# Mutating a minibinder against a Sphingopyxis RelE/ParE toxin

The target is a type II toxin-antitoxin system toxin of the RelE/ParE family, from an unclassified Sphingopyxis. The site spans a helical surface with exposed aromatics and neighbouring loops rich in basic residues. All structures and binding outcomes here are computational predictions, and none came from an assay.

Target sequence: MKRVIWTEAAINDLHAIERYLVETYSPVFARQIIASLIEAAHWLLDHPHGGSPLQIEGWRKWRPRKSRHILIYRTANDGIEVLRVRQERNDWRPVPQD

Starting binder, 86 residues: NPKPFPKKYIDMLEKSKKSSLAKIKDPKDRALAEKIFDAALGAGKDPKNRKAHLKALSGLFVDNDLSDQVMDVFLSVMGITAEALQ

Co-folded model of the target and the binder:
């Protein structure tokens, strides 16, 4: 069975995201968002090439559907390794016509 | 007293509200989308009660099973709100 491995940096990223969401919104919302990110990492076990390749060989990024965060990960023989979790700072403004 | 969101973020939320509500056909979804925009606008225009408005905003996510269309509205509004809070 393949596994999801979280680096220390990725775990620290999740903690930082959780703290921000707790302080700004609520603990319940924060827990639901963190749970969805963990679930998305497990989804990648069945779809290891679901993310887009990055310039570093083997590294990929994945923005789960309905999420403002991305997972930076790499594939491995025994699963995937999540390297970072960060908020995608692309244009979050509404698309004008479309 | 904290200050209102910068005008550009209020304008973005108002414009997005108008266009999104015009596109959403389901009345229940349109009502949820309207509440999402109004909570974010409240956080921006009513800084005295910003915490309550932000709690209401995230509560709409927590308390409802949002459709794909309403989820897209929620995520867009959250992004604008996050930028405005920086």
């Amino acid at each position: 069975m393949k596994r999801v491995i979280w680096t220390e940096a990725a775990i620290n990223d999740l903690h930082a995201i959780e703290r921000y969401l707790v302080e700004t919104y609520s603990p319940v919302f924060a827990r639901q968002i963190i749970a969805s990110l963990i679930e998305a990492a497990h989804w990648l076990l069945d779809h290891p090439h679901g993310g887009s390749p990055l310039q570093i060989e083997g590294w990929r990024k994945w923005r789960p559907r309905k999420s403002r965060h991305i997972l930076i990960y790499r594939t491995a023989n025994d699963g995937i390794e999540v390297l970072r979790v960060r908020q995608e700072r692309n244009d979050w403004r509404p698309v004008p016509q479309d | 007293n904290p200050k209102p969101f910068p005008k550009k973020y209020i304008d973005m939320l108002e414009k997005s509200k108008k266009s999104s509500l015009a596109k959403i056909k389901d009345p229940k979804d349109r009502a949820l989308a309207e509440k999402i925009f109004d909570a974010a606008l409240g956080a921006g225009k009513d800084p005295k009660n910003r915490k309550a408005h932000l709690k209401a905003l995230s509560g709409l996510f927590v308390d409802n099973d949002l459709s794909d269309q309403v989820m897209d509205v929620f995520l867009s509004v959250m992004g604008i709100t996050a930028e405005a809070l920086q």

Initially, binder helix 3 (L54, S58, F61, V62) lay across the target surface around Y25 and F29. Binder helix 4 added F74 and M78 to that patch and met target K66 through D68, M71 and L75. Each candidate was built on, and compared with, the best design so far, called the reference.

## M12K + G79D + A82D

Honestly, the M12K + G79D + A82D mutant looked like a big improvement in predicted binding. On binder helix 4, G79 and A82 had only grazed the target. D79 formed a salt bridge with target R68, rested against R89 and hydrogen-bonded to the N90 backbone. D82 also paired with R68 and hydrogen-bonded to target Y20, Y25 and Q87. On binder helix 1, M12K gave up a contact with target R93.

Carboxylates plausibly suit this arginine-rich area, but the pose also shifted, and no single mutation can take the credit. This candidate became the reference.

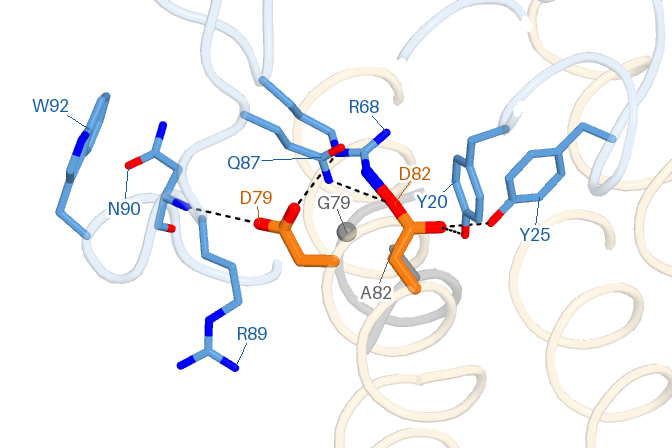
G79D and A82D near target Y20, Y25, R68 and R89, with old side chains gray, new ones orange and target residues blue. Here and below, any dashes link polar atoms that lie close in one sampled model; the text counts only contacts that most of the models share.

## D79E + D82G + E83S

In silico, the D79E + D82G + E83S variant's affinity declined sharply relative to the reference, and no reliable pose emerged. The mutations lengthened one aspartate that had paired with target R68, deleted the other, and removed an acid near target R89. Disrupting that polar network is a likely cause, though the individual effects are unknown.

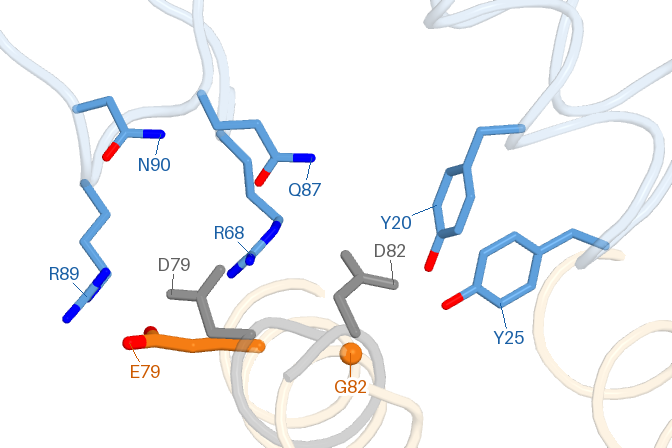
D79E and D82G with target Y20, Y25, R68 and R89.

## L75N

L75N was predicted to be favorable for binding. The leucine on binder helix 4 had leaned against target K66, R68 and R93. Asparagine kept the R68 contact and added a hydrogen bond to the K66 backbone, suggesting that a small amide suits this polar loop better than hydrocarbon does. L75N was carried into the reference.

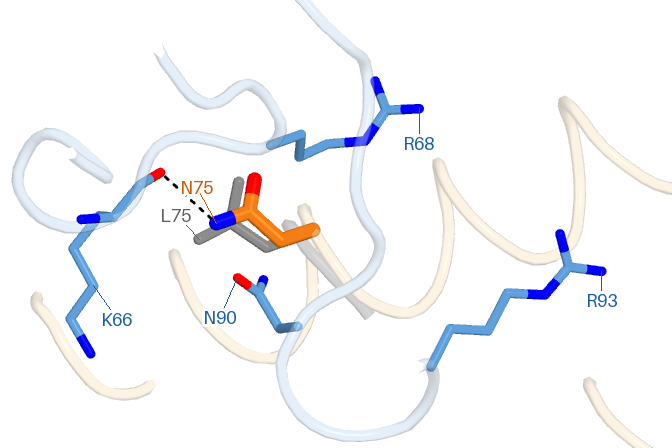
L75N beside target K66, R68 and R93.

## M78S

M78S — predicted call: much worse. The methionine on binder helix 4 had spanned target Y25, F29 and R68, linking the aromatic patch to the basic loop. With serine, the complex could not be modelled with confidence, presumably because so short a side chain left that space unfilled.

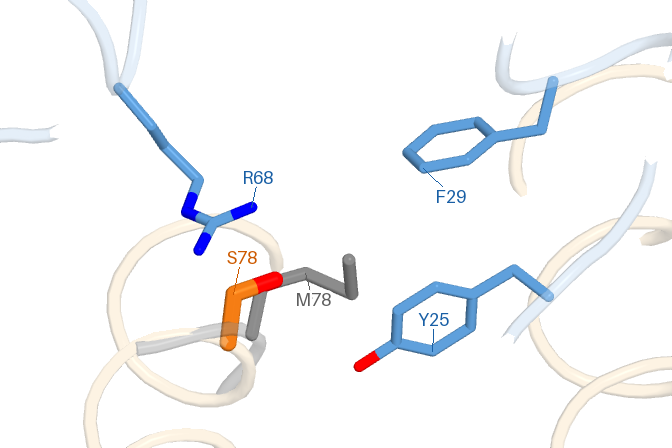
M78S laid onto the earlier pose, with target Y25, F29 and R68.

## N75D

Honestly, the N75D mutant looked like a long step backward in modelled binding. Aspartate still touched target R68 but lost the hydrogen bond to the K66 backbone. Asparagine can donate a hydrogen bond and a carboxylate cannot, which may explain why extra negative charge did not pay even among basic residues.

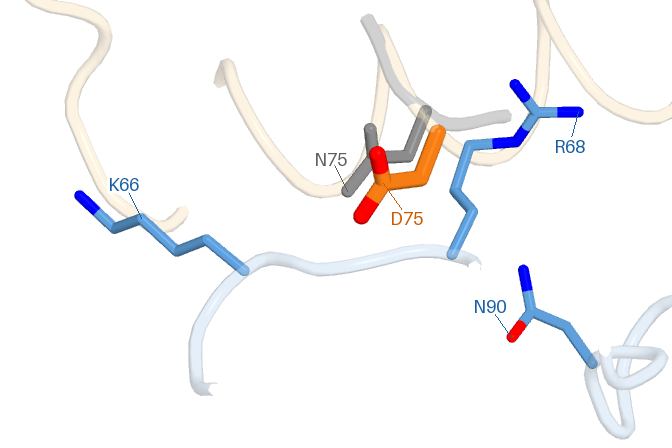
N75D beside target K66, R68 and N90.

## S58M

In silico, the S58M variant's affinity fell far below the reference's. On binder helix 3, methionine met the same target Y25 and F29 as serine had. Binder F61, T81 and D82 picked up contacts, but binder K51 lost its hydrogen bond to the target E23 backbone. The extra bulk may have disturbed how the helix sat.

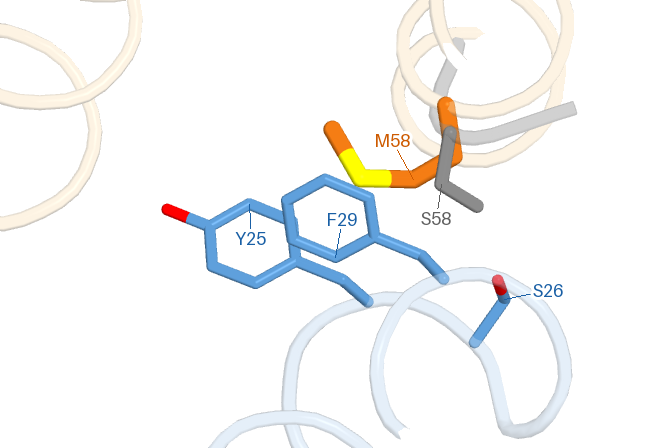
S58M against target Y25, S26 and F29.

## M78R

M78R was predicted to be unfavorable for binding. Arginine kept methionine's contacts with target Y25, F29 and R68, but put a positive charge close to R68. Repulsion probably outweighed the new contacts made by binder D72 and D82. Together with M78S, this suggested that the position needs both reach and a nonpolar character.

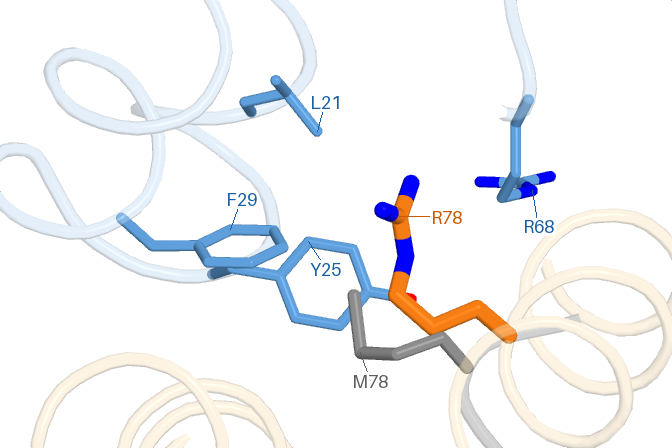
M78R among target Y25, F29 and R68.

## K55R

K55R — predicted call: no real difference. The lysine on binder helix 3 had brushed target Y25, and arginine extended that light touch to S26 and P27. The charge was unchanged and nothing substantial formed, so the reference kept its lysine.

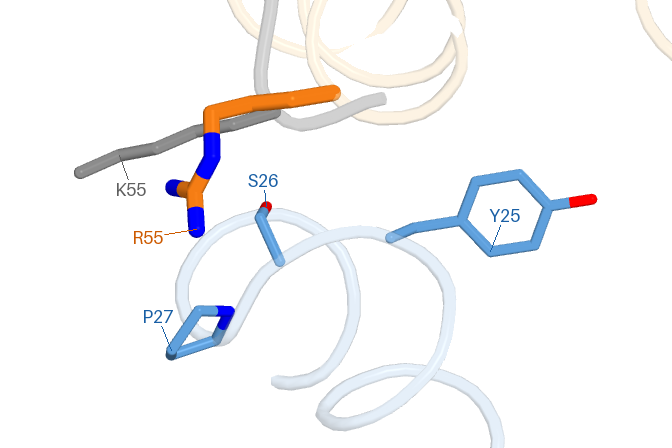
K55R near target Y25, S26 and P27.

## T81V

Honestly, the T81V mutant looked like an improvement in computed binding. Valine, on binder helix 4, only skimmed target Y25, just as threonine had. The visible change came elsewhere, as binder D72, N75 and S76 all gained contact with target W92. Replacing a hydroxyl with a methyl may have subtly reseated the helix, but the local contacts do not explain the gain. T81V joined the reference.

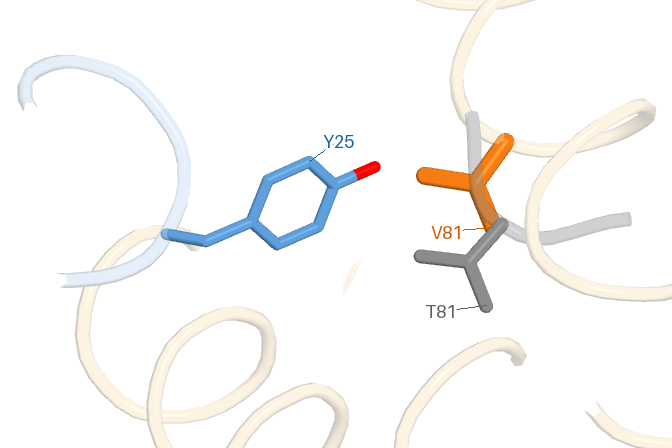
T81V next to target Y25.

## K51T + V62M + N75H

In silico, the K51T + V62M + N75H variant's affinity dropped steeply, and its placement on the target was uncertain. Binder K51 and N75 had hydrogen-bonded to the target backbone at E23 and K66, respectively, while V62 had nestled against target V28, F29 and Q32. Any of the substitutions could have done the damage.

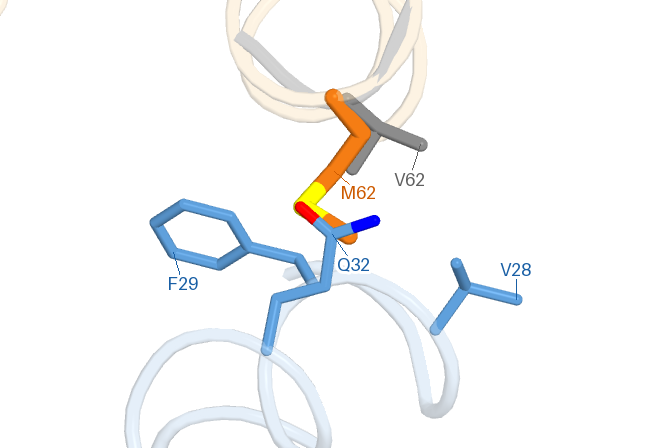
V62M laid onto the earlier pose, with target V28, F29 and Q32.

## D79V

D79V was predicted to be strongly unfavorable for binding. In the reference, binder D79 made a salt bridge with target R68, touched R89 and hydrogen-bonded to W92. Valine kept only a nonpolar contact with R68, and binder D72 and N75 lost W92 too. The carboxylate seems to help hold this part of the interface together.

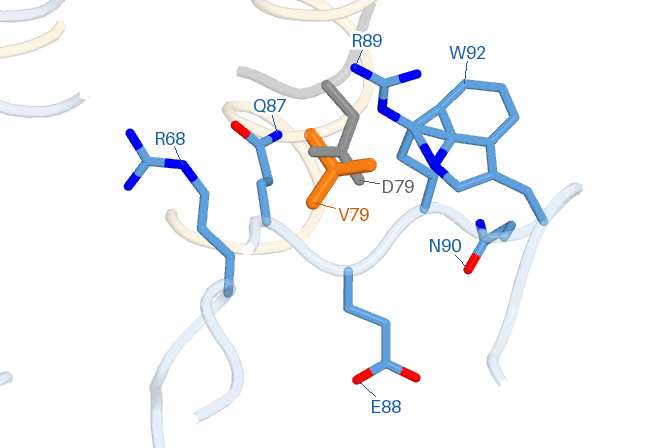
D79V with target R68, R89 and W92.

## D72N + N75L + D79E

D72N + N75L + D79E — predicted call: much worse. Binder D72 had formed a salt bridge with target K66 and touched W92 and R93, whereas N72 made no lasting contact. L75 lacked the backbone hydrogen bond. E79 lay against target R68 and N90 without aspartate's salt bridge or its bond to W92, so keeping the charge did not preserve the interactions. The blame cannot be divided from this candidate alone.

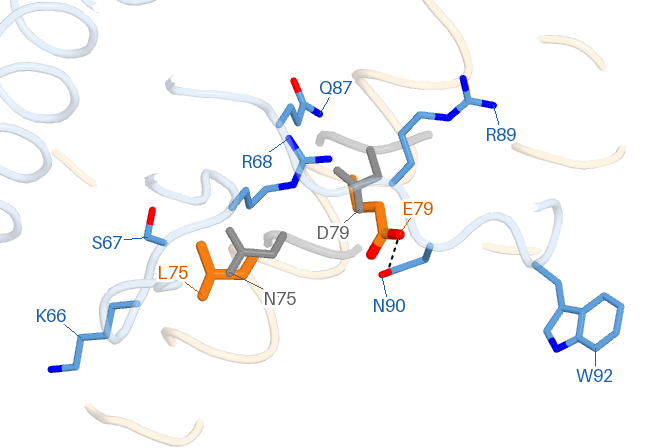
N75L and D79E with target K66, R68, N90 and W92.

## K23R

Honestly, the K23R mutant looked like a wash for predicted binding. The lysine on binder helix 1 had only just reached target V95. Arginine brought its positive charge near target R93, apparently at little cost in so peripheral a spot. It was not kept.

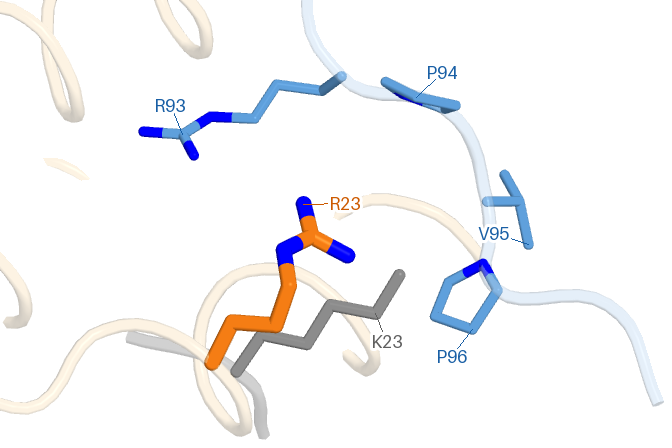
K23R near target R93, P94 and V95.

## V81L

In silico, the V81L variant's affinity declined relative to the reference. Leucine made the same glancing contact with target Y25, but binder D72, N75 and S76 lost the W92 contacts that had arrived with valine. Since neither threonine nor leucine supported those contacts, both compact shape and nonpolar character may matter, though the mechanism remained unclear.

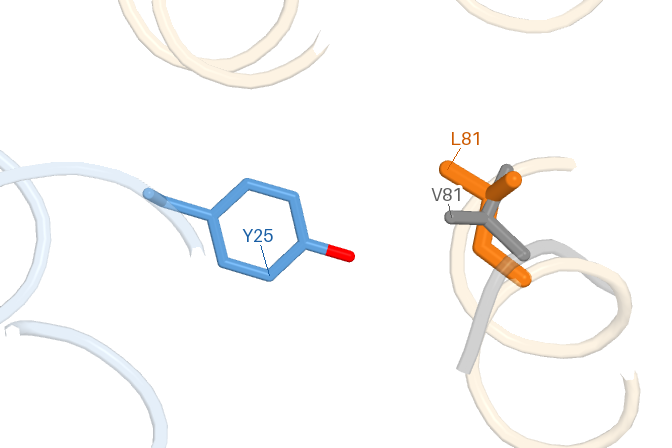
V81L beside target Y25, with the old binder laid onto the new pose.

## L85I

L85I was predicted to be neutral for binding. At the end of binder helix 4, leucine had lightly touched target Y20, T24 and Y25, and isoleucine still brushed Y20 and T24. Such loose contact probably cannot discriminate between the isomers. Leucine stayed.

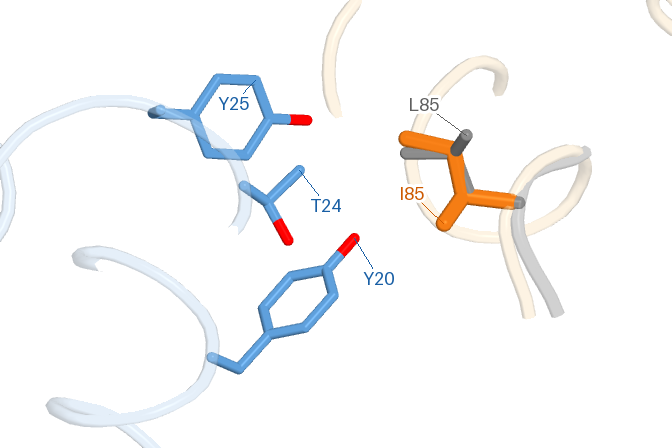
L85I near target Y20, T24 and Y25.

## S76W + L85E + Q86D

S76W + L85E + Q86D — predicted call: worse. Tryptophan on binder helix 4 kept serine's contact with target W92 and added P94. E85 retained only a faint touch on target Y20, and D86, in the binder's tail, lost glutamine's slight contact with R89. The contacts do not show which mutation was responsible.

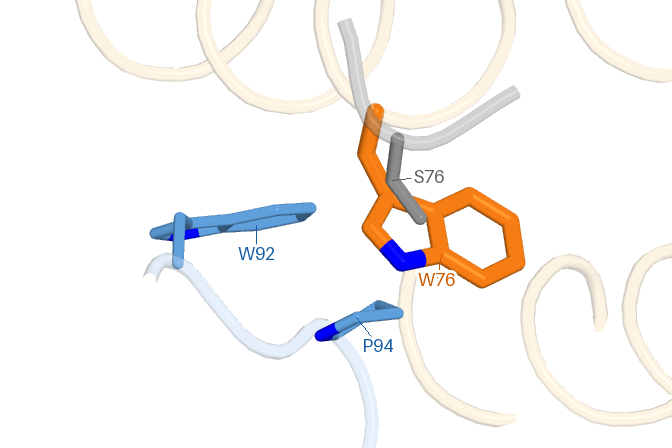
S76W against target W92 and P94.

## N75L

Honestly, the N75L mutant looked like a major step backward in predicted binding. Leucine sat against target K66 and R68 without the backbone hydrogen bond, and binder positions 72, 75, 76 and 79 all lost their interactions with target W92. This supported the amide's importance and showed that N75L alone could produce a drop like that of D72N + N75L + D79E.

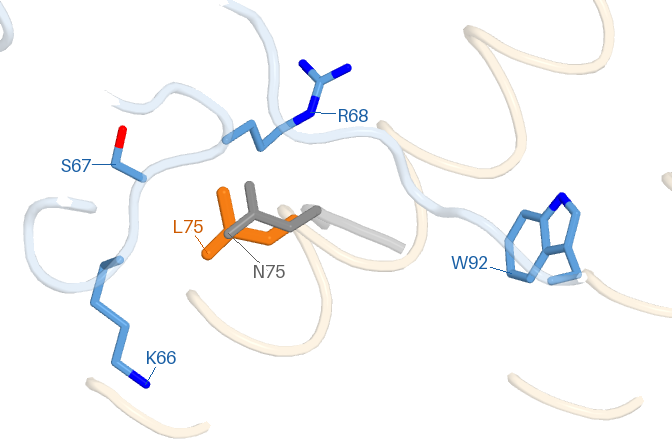
N75L with target K66, R68 and W92.

## N75G

In silico, the N75G variant's affinity slipped below the reference's. Glycine lost the hydrogen bond to the target K66 backbone and hardly reached R68 or W92, while binder D72 also let go of W92. The penalty was smaller than for leucine, perhaps because an empty space disturbs the loop less than a mismatched side chain.

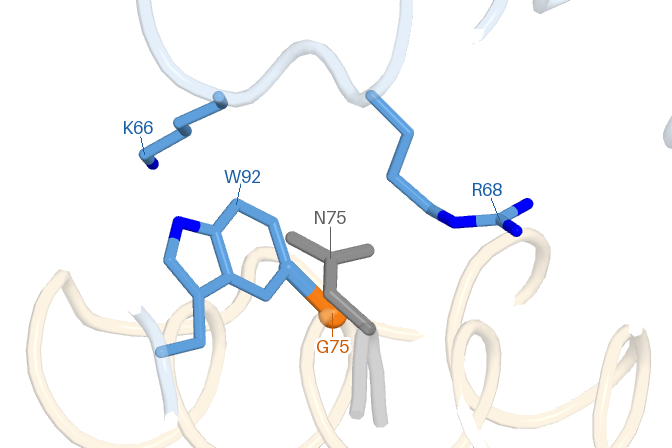
N75G near target K66, R68 and W92.

## M71F + N75T + Q86H

M71F + N75T + Q86H was predicted to be unfavorable for binding. On binder helix 4, F71 kept methionine's contact with target K66 and added S67. T75 only grazed target R68 and N90, and H86 made no persistent contact. The backbone of binder L66 gained a hydrogen bond to target K66, but binder D72 lost its salt bridge there. Losing N75 fits the earlier pattern, although the other mutations may have contributed.

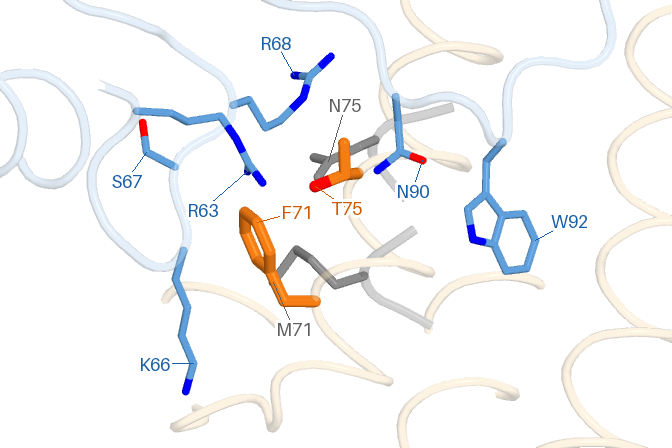
M71F and N75T with target K66, S67, R68 and W92.

## The resulting design

The best design was the reference established by T81V, carrying M12K + L75N + G79D + T81V + A82D. Its predicted binding was far better than the starting binder's, with a confidently modelled interface.

Final sequence: NPKPFPKKYIDKLEKSKKSSLAKIKDPKDRALAEKIFDAALGAGKDPKNRKAHLKALSGLFVDNDLSDQVMDVFNSVMDIVDEALQ

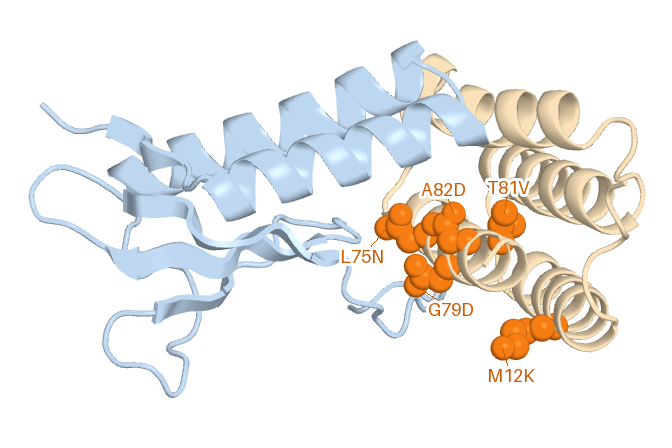
The final complex, with the target pale blue, the binder pale orange and side chains that differ from the start as orange spheres.

## What this target wants from a binder

The predictions favor nonpolar cover over target Y25 and F29, supplied by binder L54, F61, V62, F74 and M78, with a small residue at 58. Position 78 did best with a long, uncharged side chain. Compact valine was preferred at 81, apparently through an indirect effect at target W92.

Along the basic loops, the models favor precisely placed polar groups. Binder D79 and D82 paired with target R68, with D79 also bonding to W92 and D82 to Y20 and Y25. Binder D68, D72 and E83 paired with target R65, K66 and R89, respectively, though of these acids only D79 was mutated alone. Position 75 favored asparagine, with its hydrogen bond to the target K66 backbone.

The predictions argue against methionine at 58, serine or arginine at 78, valine at 79, leucine at 81, and an acid, leucine or glycine at 75. Conservative swaps at the peripheral binder positions 23, 55 and 85 made little predicted difference.